Designing a nanobody against a Moritella DUF2195 family protein

Our starting design is a nanobody that lies against strands of its target, a DUF2195 family protein from an unclassified Moritella. Nothing here has been measured: every structure and every effect on binding is a model's prediction.

Target: MAVLKRSLYISLILTGCAQASPQLNIDINNKLSSCFQLQQQTISITNEVPILEAKYQVKKNISECACNSKILSYSTAIVTDDLETQIIAGQFILNTEDSFNIPIASSQKIVGDYDLNITLACALPN

Starting design: DVQLQASGGGSVQAGGSLRLSCVASQNLSSFVSVGWYRQVPGSQRERVALINGARIKYAGSVEGRFTISRDNAKNSIYLQMNNLKPEDSAVYYCRAQGRTIYWGQGTQVTVSS

Folding the sequences together gives this model.
């Protein structure tokens, strides 16, 4: 009885603190999906910054999606009801490593438990 | 790696019902976010229903007609679709998100008038 109770208490504590994954729902709108396809997306927190790690497979040259370079853009918006509020935007590169890492917000505190939309597109001006 | 197997699609008359099921190969309770998405050819995949923690959200076009649920003991995600309309015809995909995002293969739903 006491051993089971202590084991349950320790298990509950460890479960609550074991892995600090973000409690975020993200949706990725890849406007360039005919040119490259996302394979694996993983979210981690580094120094309170949520990072999206994305692996991809190139299908066509990015110029066939009307992009002027391999430098591409992303933006993150918080989705509330019918509104999207952009919180960060930046650039990333399609390279020979077939992956990229982007900060999807400046701090985990800003995003809380919101829904996020991440849009991938050609860099501007295009 | 986690595999998601969607099933329960098929053909139905307008006004009918279907129940989609999605079985995860691993412990579903480790995913904070689960959902159903749909796609018609030539369009972007759109979110239909989402469970994110304690919150449940639906696309406006299906609210009141569709119900998402999860059964962690059975590692399953469900979508009950009632009062189906021809515009609900699509391939339906289940999705589970924790640290990594996983997608099912999809199941076809066809609603005839």
């Amino acid at each position: 009885m006491a051993v089971l109770k202590r084991s349950l208490y320790i298990s509950l504590i460890l479960t609550g603190c074991a892995q600090a994954s973000p409690q975020l729902n993200i949706d990725i709108n890849n406007k360039l999906s005919s040119c490259f396809q996302l394979q694996q997306q993983t979210i981690s927190i580094t120094n309170e910054v949520p990072i999206l790690e994305a692996k991809y497979q190139v299908k066509k040259n990015i110029s066939e999606c009307a992009c002027n370079s391999k430098i591409l853009s992303y933006s993150t918006a918080i989705v509330t009801d019918d509104l999207e509020t952009q919180i960060i935007a930046g650039q990333f590169i399609l390279n020979t490593e077939d992956s990229f890492n982007i900060p999807i917000a400046s701090s985990q505190k800003i995003v809380g438990d919101y829904d996020l939309n991440i849009t991938l597109a050609c860099a501007l001006p295009n | 790696d986690v595999q998601l197997q969607a099933s329960g699609g098929g053909s139905v008359q307008a006004g009918g019902s279907l129940r989609l099921s999605c079985v995860a190969s691993q412990n579903l309770s480790s995913f904070v976010s689960v959902g159903w998405y749909r796609q018609v050819p030539g369009s972007q995949r759109e979110r239909v229903a989402l469970i994110n923690g304690a919150r449940i959200k639906y696309a406006g076009s299906v609210e009141g007609r569709f119900t998402i649920s999860r059964d962690n003991a059975k590692n399953s995600i469900y979508l009950q679709m009632n009062n189906l309309k021809p515009e609900d015809s699509a391939v339906y995909y289940c999705r589970a998100q924790g640290r990594t995002i996983y997608w099912g293969q999809g199941t076809q739903v066809t609603v005839s008038s």

Numbering is sequential along each chain, with no antibody scheme. The nanobody's CDR3 pairs backbone to backbone with a target strand, R99 with target I43 and I101 with target Q41, while T100 hydrogen bonds to target T42. Binder S33, L50, N52, R95 and Q97 surround target N25. Binder Y37 and R47 meet target D27, and binder R47 and K57 form salt bridges with target D115. Each mutant is made from, and compared with, the best design so far, the incumbent.

1. Would you expect T100G, in CDR3, to leave the target bound more firmly? Result: No, far less firmly, the model predicts. Glycine removes the hydrogen bond to target T42, and no reliable pose emerges. It may also loosen the backbone that pairs with the target strand.

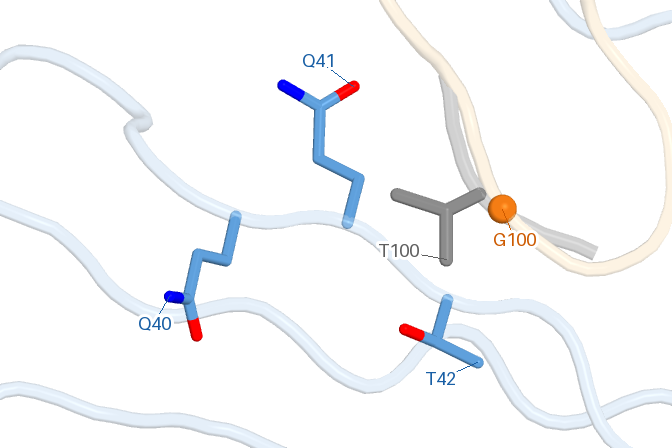
T100G beside target Q40, Q41 and T42, with the old side chain gray, the new residue orange and the target's residues blue. In every panel, a dashed line is a polar contact in that particular model; only those that persist from model to model count as bonds in the text.

2. Tighter or looser predicted binding after R95Y, in CDR3? Result: Much looser in the model. Arginine hydrogen bonds to target N25 and the backbone of I26, whereas the mutant cannot be placed with confidence. A rigid, neutral ring probably cannot reproduce arginine's reach and charge.

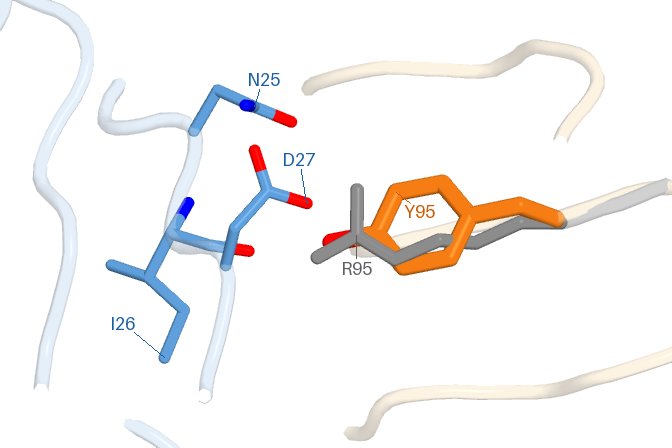
R95Y overlaid on the earlier design's pose, with target N25, I26 and D27.

3. Is the CDR2 mutant R55Y worth pursuing for binding? Result: No, it is predicted to bind far worse. The mutant has no dependable pose, although the arginine only grazes target D113. So faint a contact does not explain the loss.

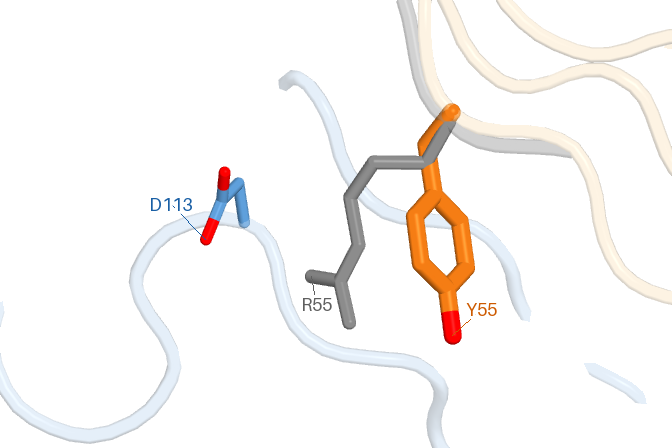
R55Y overlaid on the earlier design's pose, with target D113.

4. Do you think V32I, N52D and R99T, one in each CDR, hold the target more firmly than the incumbent? Result: No, less firmly, by prediction. I32 adds packing on target L24, among other gains. However, T99 keeps the backbone bond to target I43 without packing on T42, and binder S33 stops packing on target N25. D52 trades its own packing on N25 for a negative charge near target D115. Repulsion is plausible, but no substitution is isolated.

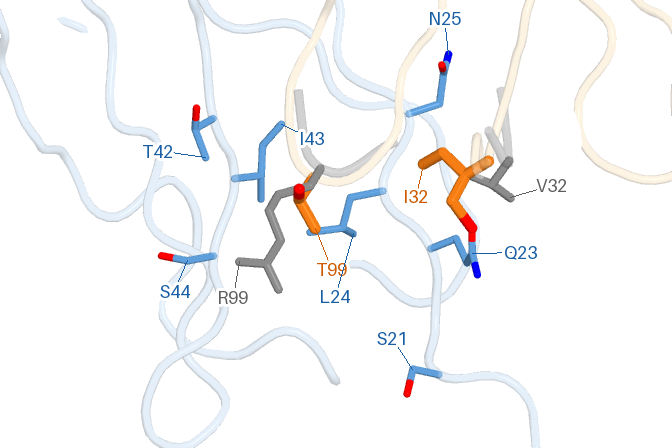
R99T and V32I with target Q23, L24, T42 and I43.

5. Should we expect tighter or looser binding after T100V? Result: Looser, as computed. Valine has threonine's shape without its hydroxyl, and the hydrogen bond to target T42 gives way to a light brush against Q41 and T42. Binder R55 gains a bond to the backbone of target D113, which apparently does not make up for it.

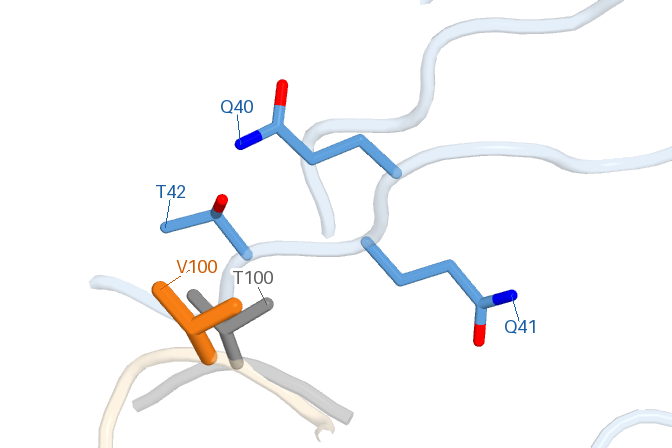
T100V with target Q40, Q41 and T42.

6. Is a mutant with S33D in CDR1, L50Y in CDR2 and R99M in CDR3 worth pursuing? Result: No, its modelled binding is far worse. Binder S33 and L50 originally sit against target N25, and R99 against target T42; the mutant's placement is uncertain. Charge and bulk may crowd N25, though we cannot separate the substitutions.

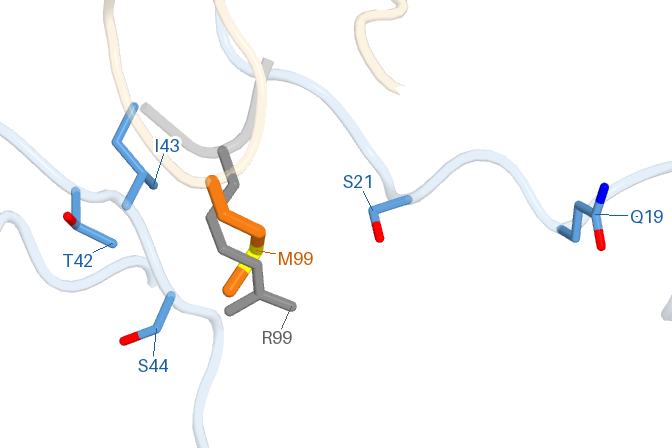
R99M with target T42, I43 and S44.

7. What is your guess: do S33Y, R99H and T100R give a firmer hold? Result: No, a much weaker one is predicted. The small hydroxyl side chains that bond to target N25 and T42 are both replaced by large ones, and no convincing complex forms. Either change could matter, as could the histidine.

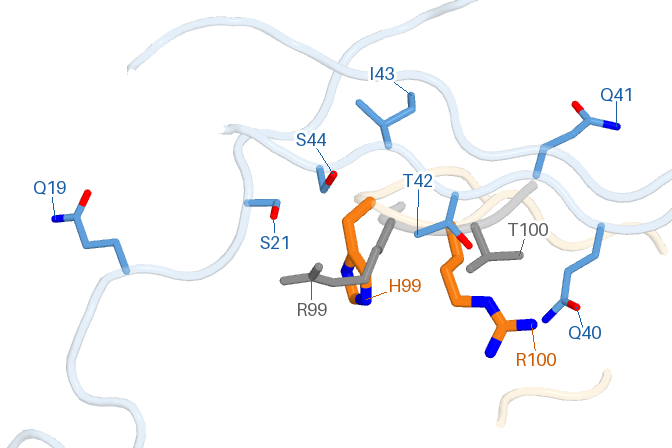
R99H and T100R with target Q41, T42 and I43.

8. Does R55S tighten or loosen modelled binding? Result: It loosens it greatly in the model. Arginine's glancing contact with target D113 gives way to an unresolved pose. Since small and large neutral replacements both fare badly, positive charge near this acidic patch may help, but the contacts do not establish that.

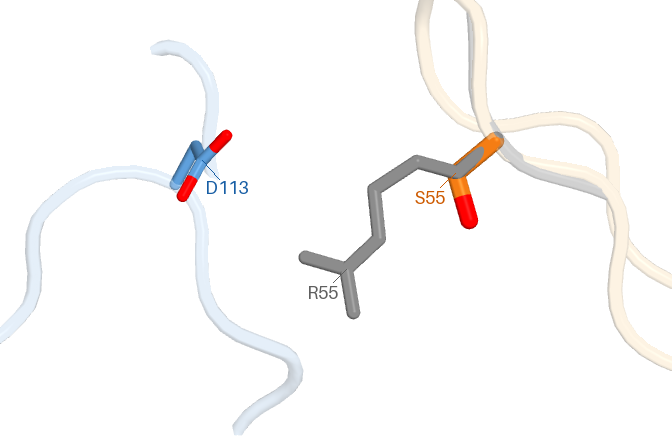
R55S overlaid on the earlier design's pose, with target D113.

9. Would you pursue S33G, L50R and I101A together? Result: No, predicted binding is far worse. Glycine removes the hydroxyl that bonds to target N25, arginine puts a charge where leucine packs on it, and alanine shortens the CDR3 side chain resting on target I26. Without a trustworthy pose, we cannot apportion blame.

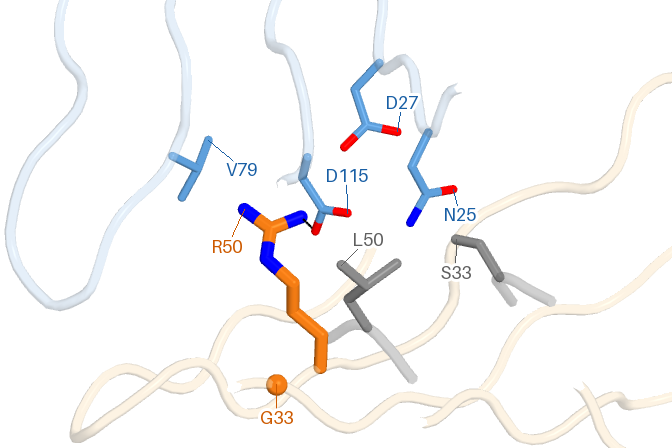
L50R and S33G with target N25, D27, V79 and D115.

10. Does S33T leave the target bound more firmly than the incumbent does? Result: No, less firmly, according to the model. Threonine still packs on target N25 but loses serine's hydrogen bond, while binder R55 gains one to the backbone of target D113. The extra methyl may turn the hydroxyl away from its partner.

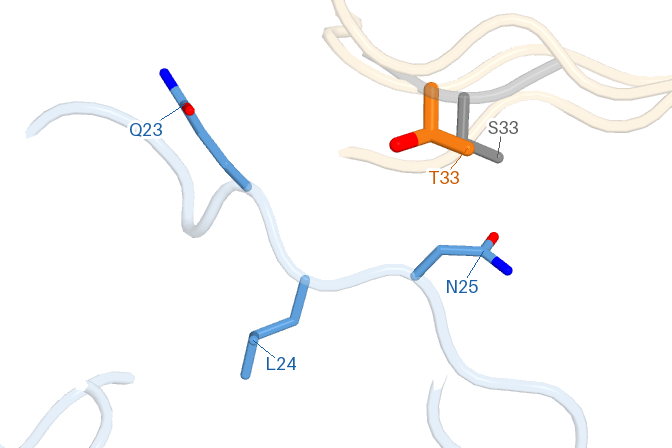
S33T with target Q23, L24 and N25.

11. Tighter or looser after K57N, in CDR2, with R95Y and R99W? Result: Far looser, by prediction. Asparagine cannot keep lysine's salt bridge to target D115, and the model settles on no pose. R95Y does great harm alone, so we learn little about the other substitutions.

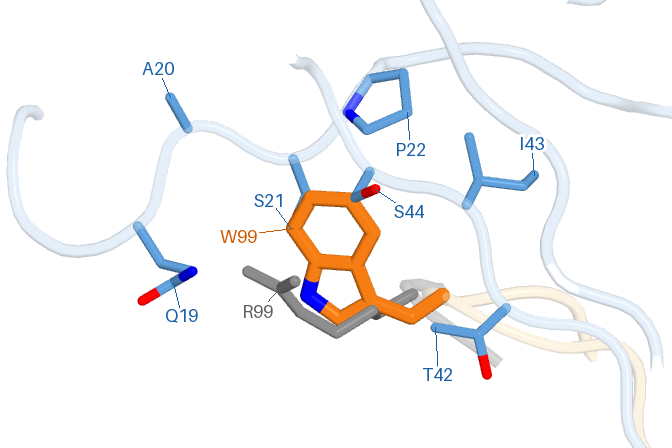
R99W overlaid on the earlier design's pose, with target P22, T42 and I43.

12. Is the R55L, K57L and I101V mutant worth taking further? Result: No, it is computed to bind far worse. The leucines strip positive charge from beside target D113 and D115, and valine trims the side chain on target I26. Lost attraction is a reasonable guess, but the pose is too uncertain to confirm it.

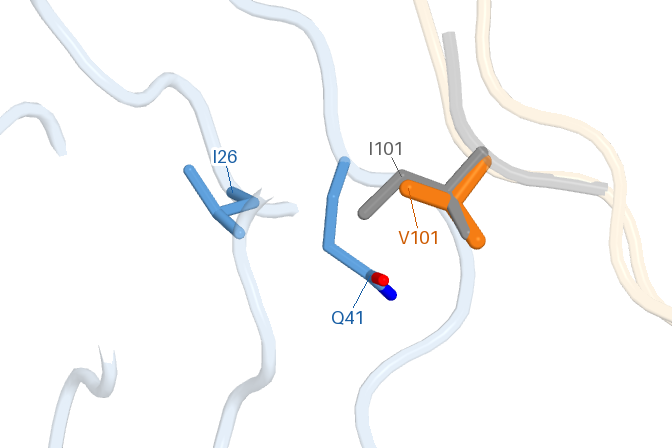
I101V overlaid on the earlier design's pose, with target I26 and Q41.

13. Might L50V, Q97E and T100H grip the target more firmly? Result: No, far less firmly in the prediction. Q97, in CDR3, hydrogen bonds to the backbone of target L24 and I26, and glutamate lacks its amide donor. Contacts with target N25 and T42 are also at stake, and no reliable pose tells us which matters most.

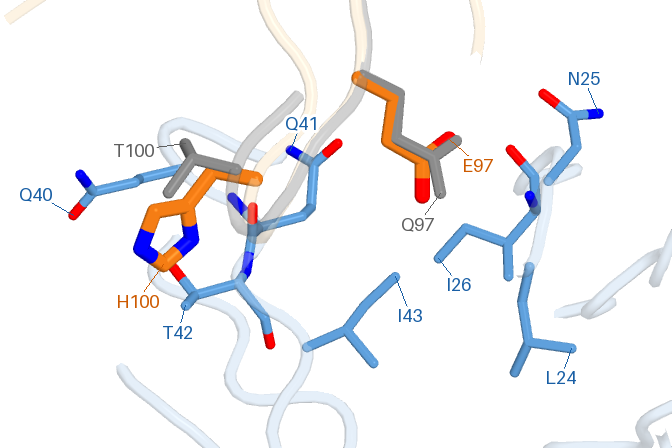
Q97E and T100H overlaid on the earlier design's pose, with target L24, I26 and T42.

14. Which way does T100Q go, tighter or looser? Result: Much looser, as modelled. Glutamine packs on target T42 without hydrogen bonding to it. Elsewhere, binder Q44 gains a hydrogen bond to target N29, and binder R55 a salt bridge to target D113. Together with glycine and valine, this suggests that threonine's hydroxyl and branched shape both count.

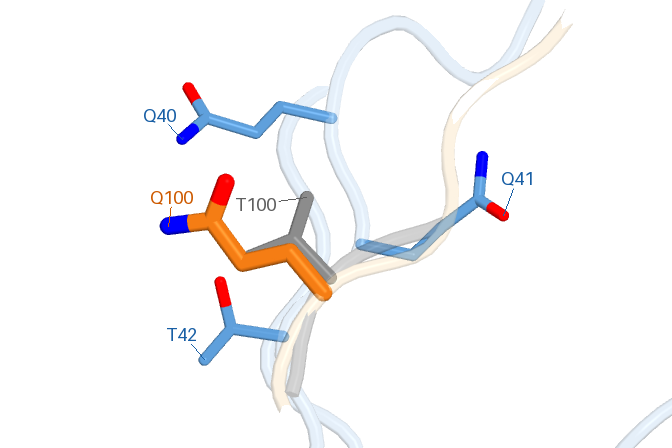
T100Q with target Q40, Q41 and T42.

15. Do S33F, L50G and R99Y make a mutant worth pursuing? Result: No, it is expected to bind far worse. Beside target N25, a large ring replaces serine's hydroxyl and leucine's side chain disappears. That could explain the lack of a credible pose, although the substitution beside target T42 cannot be judged separately.

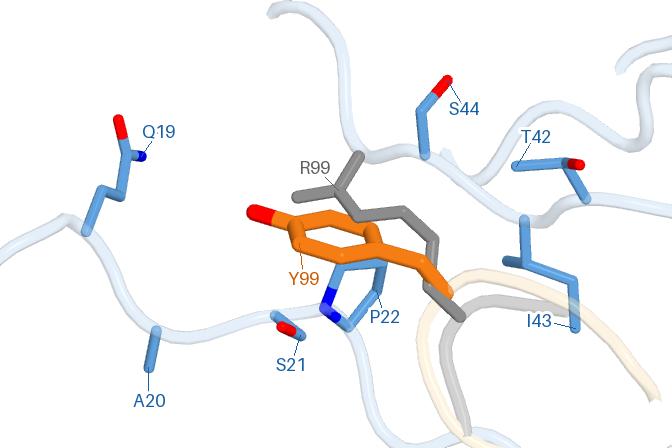
R99Y with target P22, T42 and I43.

16. Would you expect a firmer hold from V32S, G98N and R99Y? Result: Yes, the predicted hold is firmer, and this mutant replaces the starting design as incumbent. S32 packs on target P22 as well as Q23. In CDR3, N98 brushes target Q23, where glycine has no steady contact, and Y99 shifts its packing from target T42 to Q23 while keeping the backbone bond to I43. Binder N52 gains a bond to the backbone of target Y114, and binder R55 packs and forms a salt bridge with target D113. Fuller coverage of the target loop may help, but the credit belongs to the set.

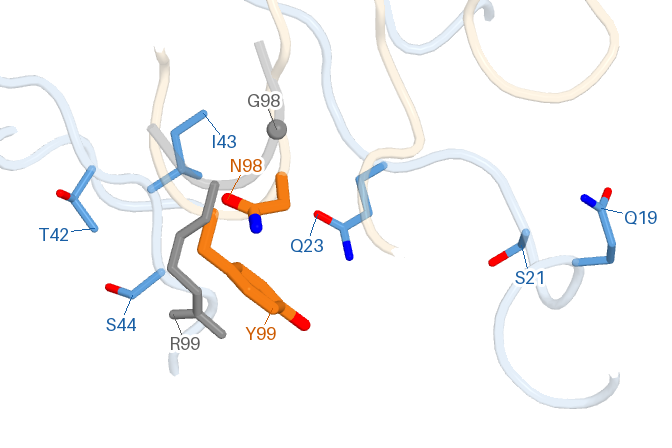
R99Y and G98N with target Q23, T42 and I43.

17. Tighter or looser predicted binding after N52W, in CDR2? Result: Tighter in the model, so it too is carried forward. The incumbent's asparagine bonds to the backbones of target Q23 and Y114. Tryptophan keeps the Q23 bond and packs on target L24, N25, Y114 and D115, while binder S32 and Y99 gain contact with target L24. The broad ring's packing seems to outweigh the losses, which include binder R55's contacts with target D113 and binder K57's bond to the backbone of target V79.

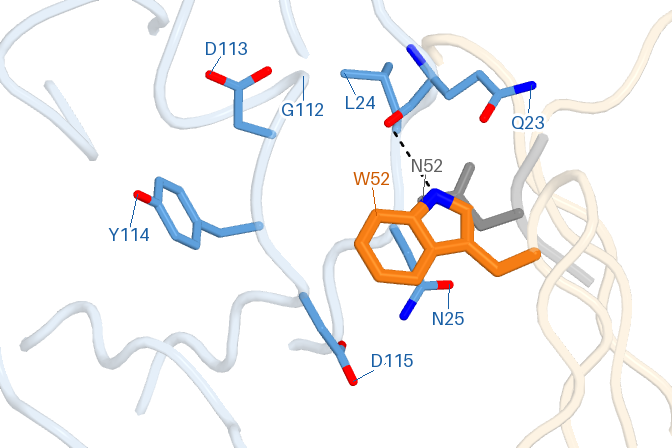
N52W with target Q23, L24, N25, Y114 and D115.

18. Is R95P worth pursuing for binding? Result: No, it is predicted to bind far worse, and the incumbent stays. Here arginine bonds to the backbone of target I26 and forms a salt bridge with target D27. Proline can do neither and may distort the base of CDR3; the model cannot place the mutant reliably.

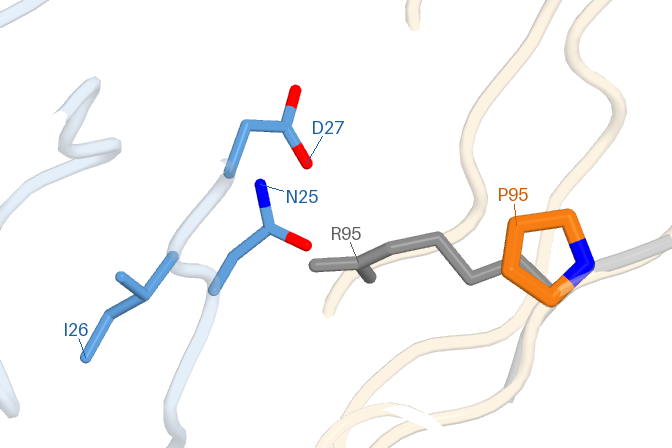
R95P overlaid on the earlier design's pose, with target N25, I26 and D27.

The best design overall carries V32S, N52W, G98N and R99Y. It is predicted to bind far better than the start, with a confidently modelled interface.

Final design: DVQLQASGGGSVQAGGSLRLSCVASQNLSSFSSVGWYRQVPGSQRERVALIWGARIKYAGSVEGRFTISRDNAKNSIYLQMNNLKPEDSAVYYCRAQNYTIYWGQGTQVTVSS

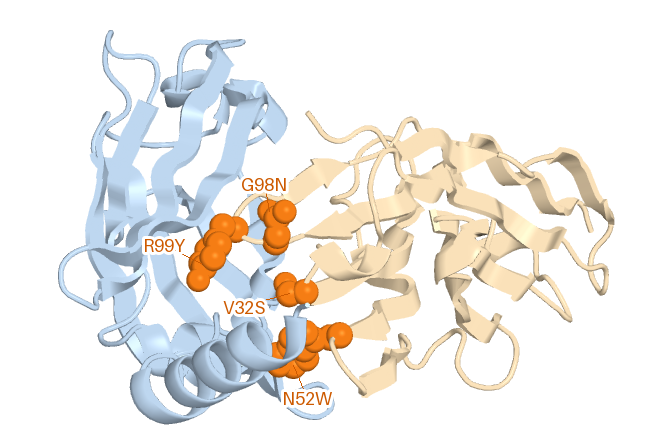
The final complex, with the target pale blue, the binder pale orange and side chains that differ from the start as orange spheres.

So what does this target want from a binder? The predictions favor a CDR3 whose backbone pairs with target Q41 and I43, with threonine at 100 bonding to target T42 and isoleucine at 101 packing on target I28. Around target N25 and I26, they favor a small serine at 33 and arginine at 95, with binder L50 and Q97 retained, though neither is tested alone. The acidic target residues D27 and D115 are met by binder Y37 and the positive R47, K57 and R95. Arginine at 55 is favored too, for reasons the contacts leave unclear.

The predicted gains come from tryptophan at 52 and from binder S32, N98 and Y99 as a group, around the target loop from P22 to L24. The predictions argue against enlarging position 33, replacing binder R55, R95 or T100 and, more tentatively, placing a negative charge near target D115.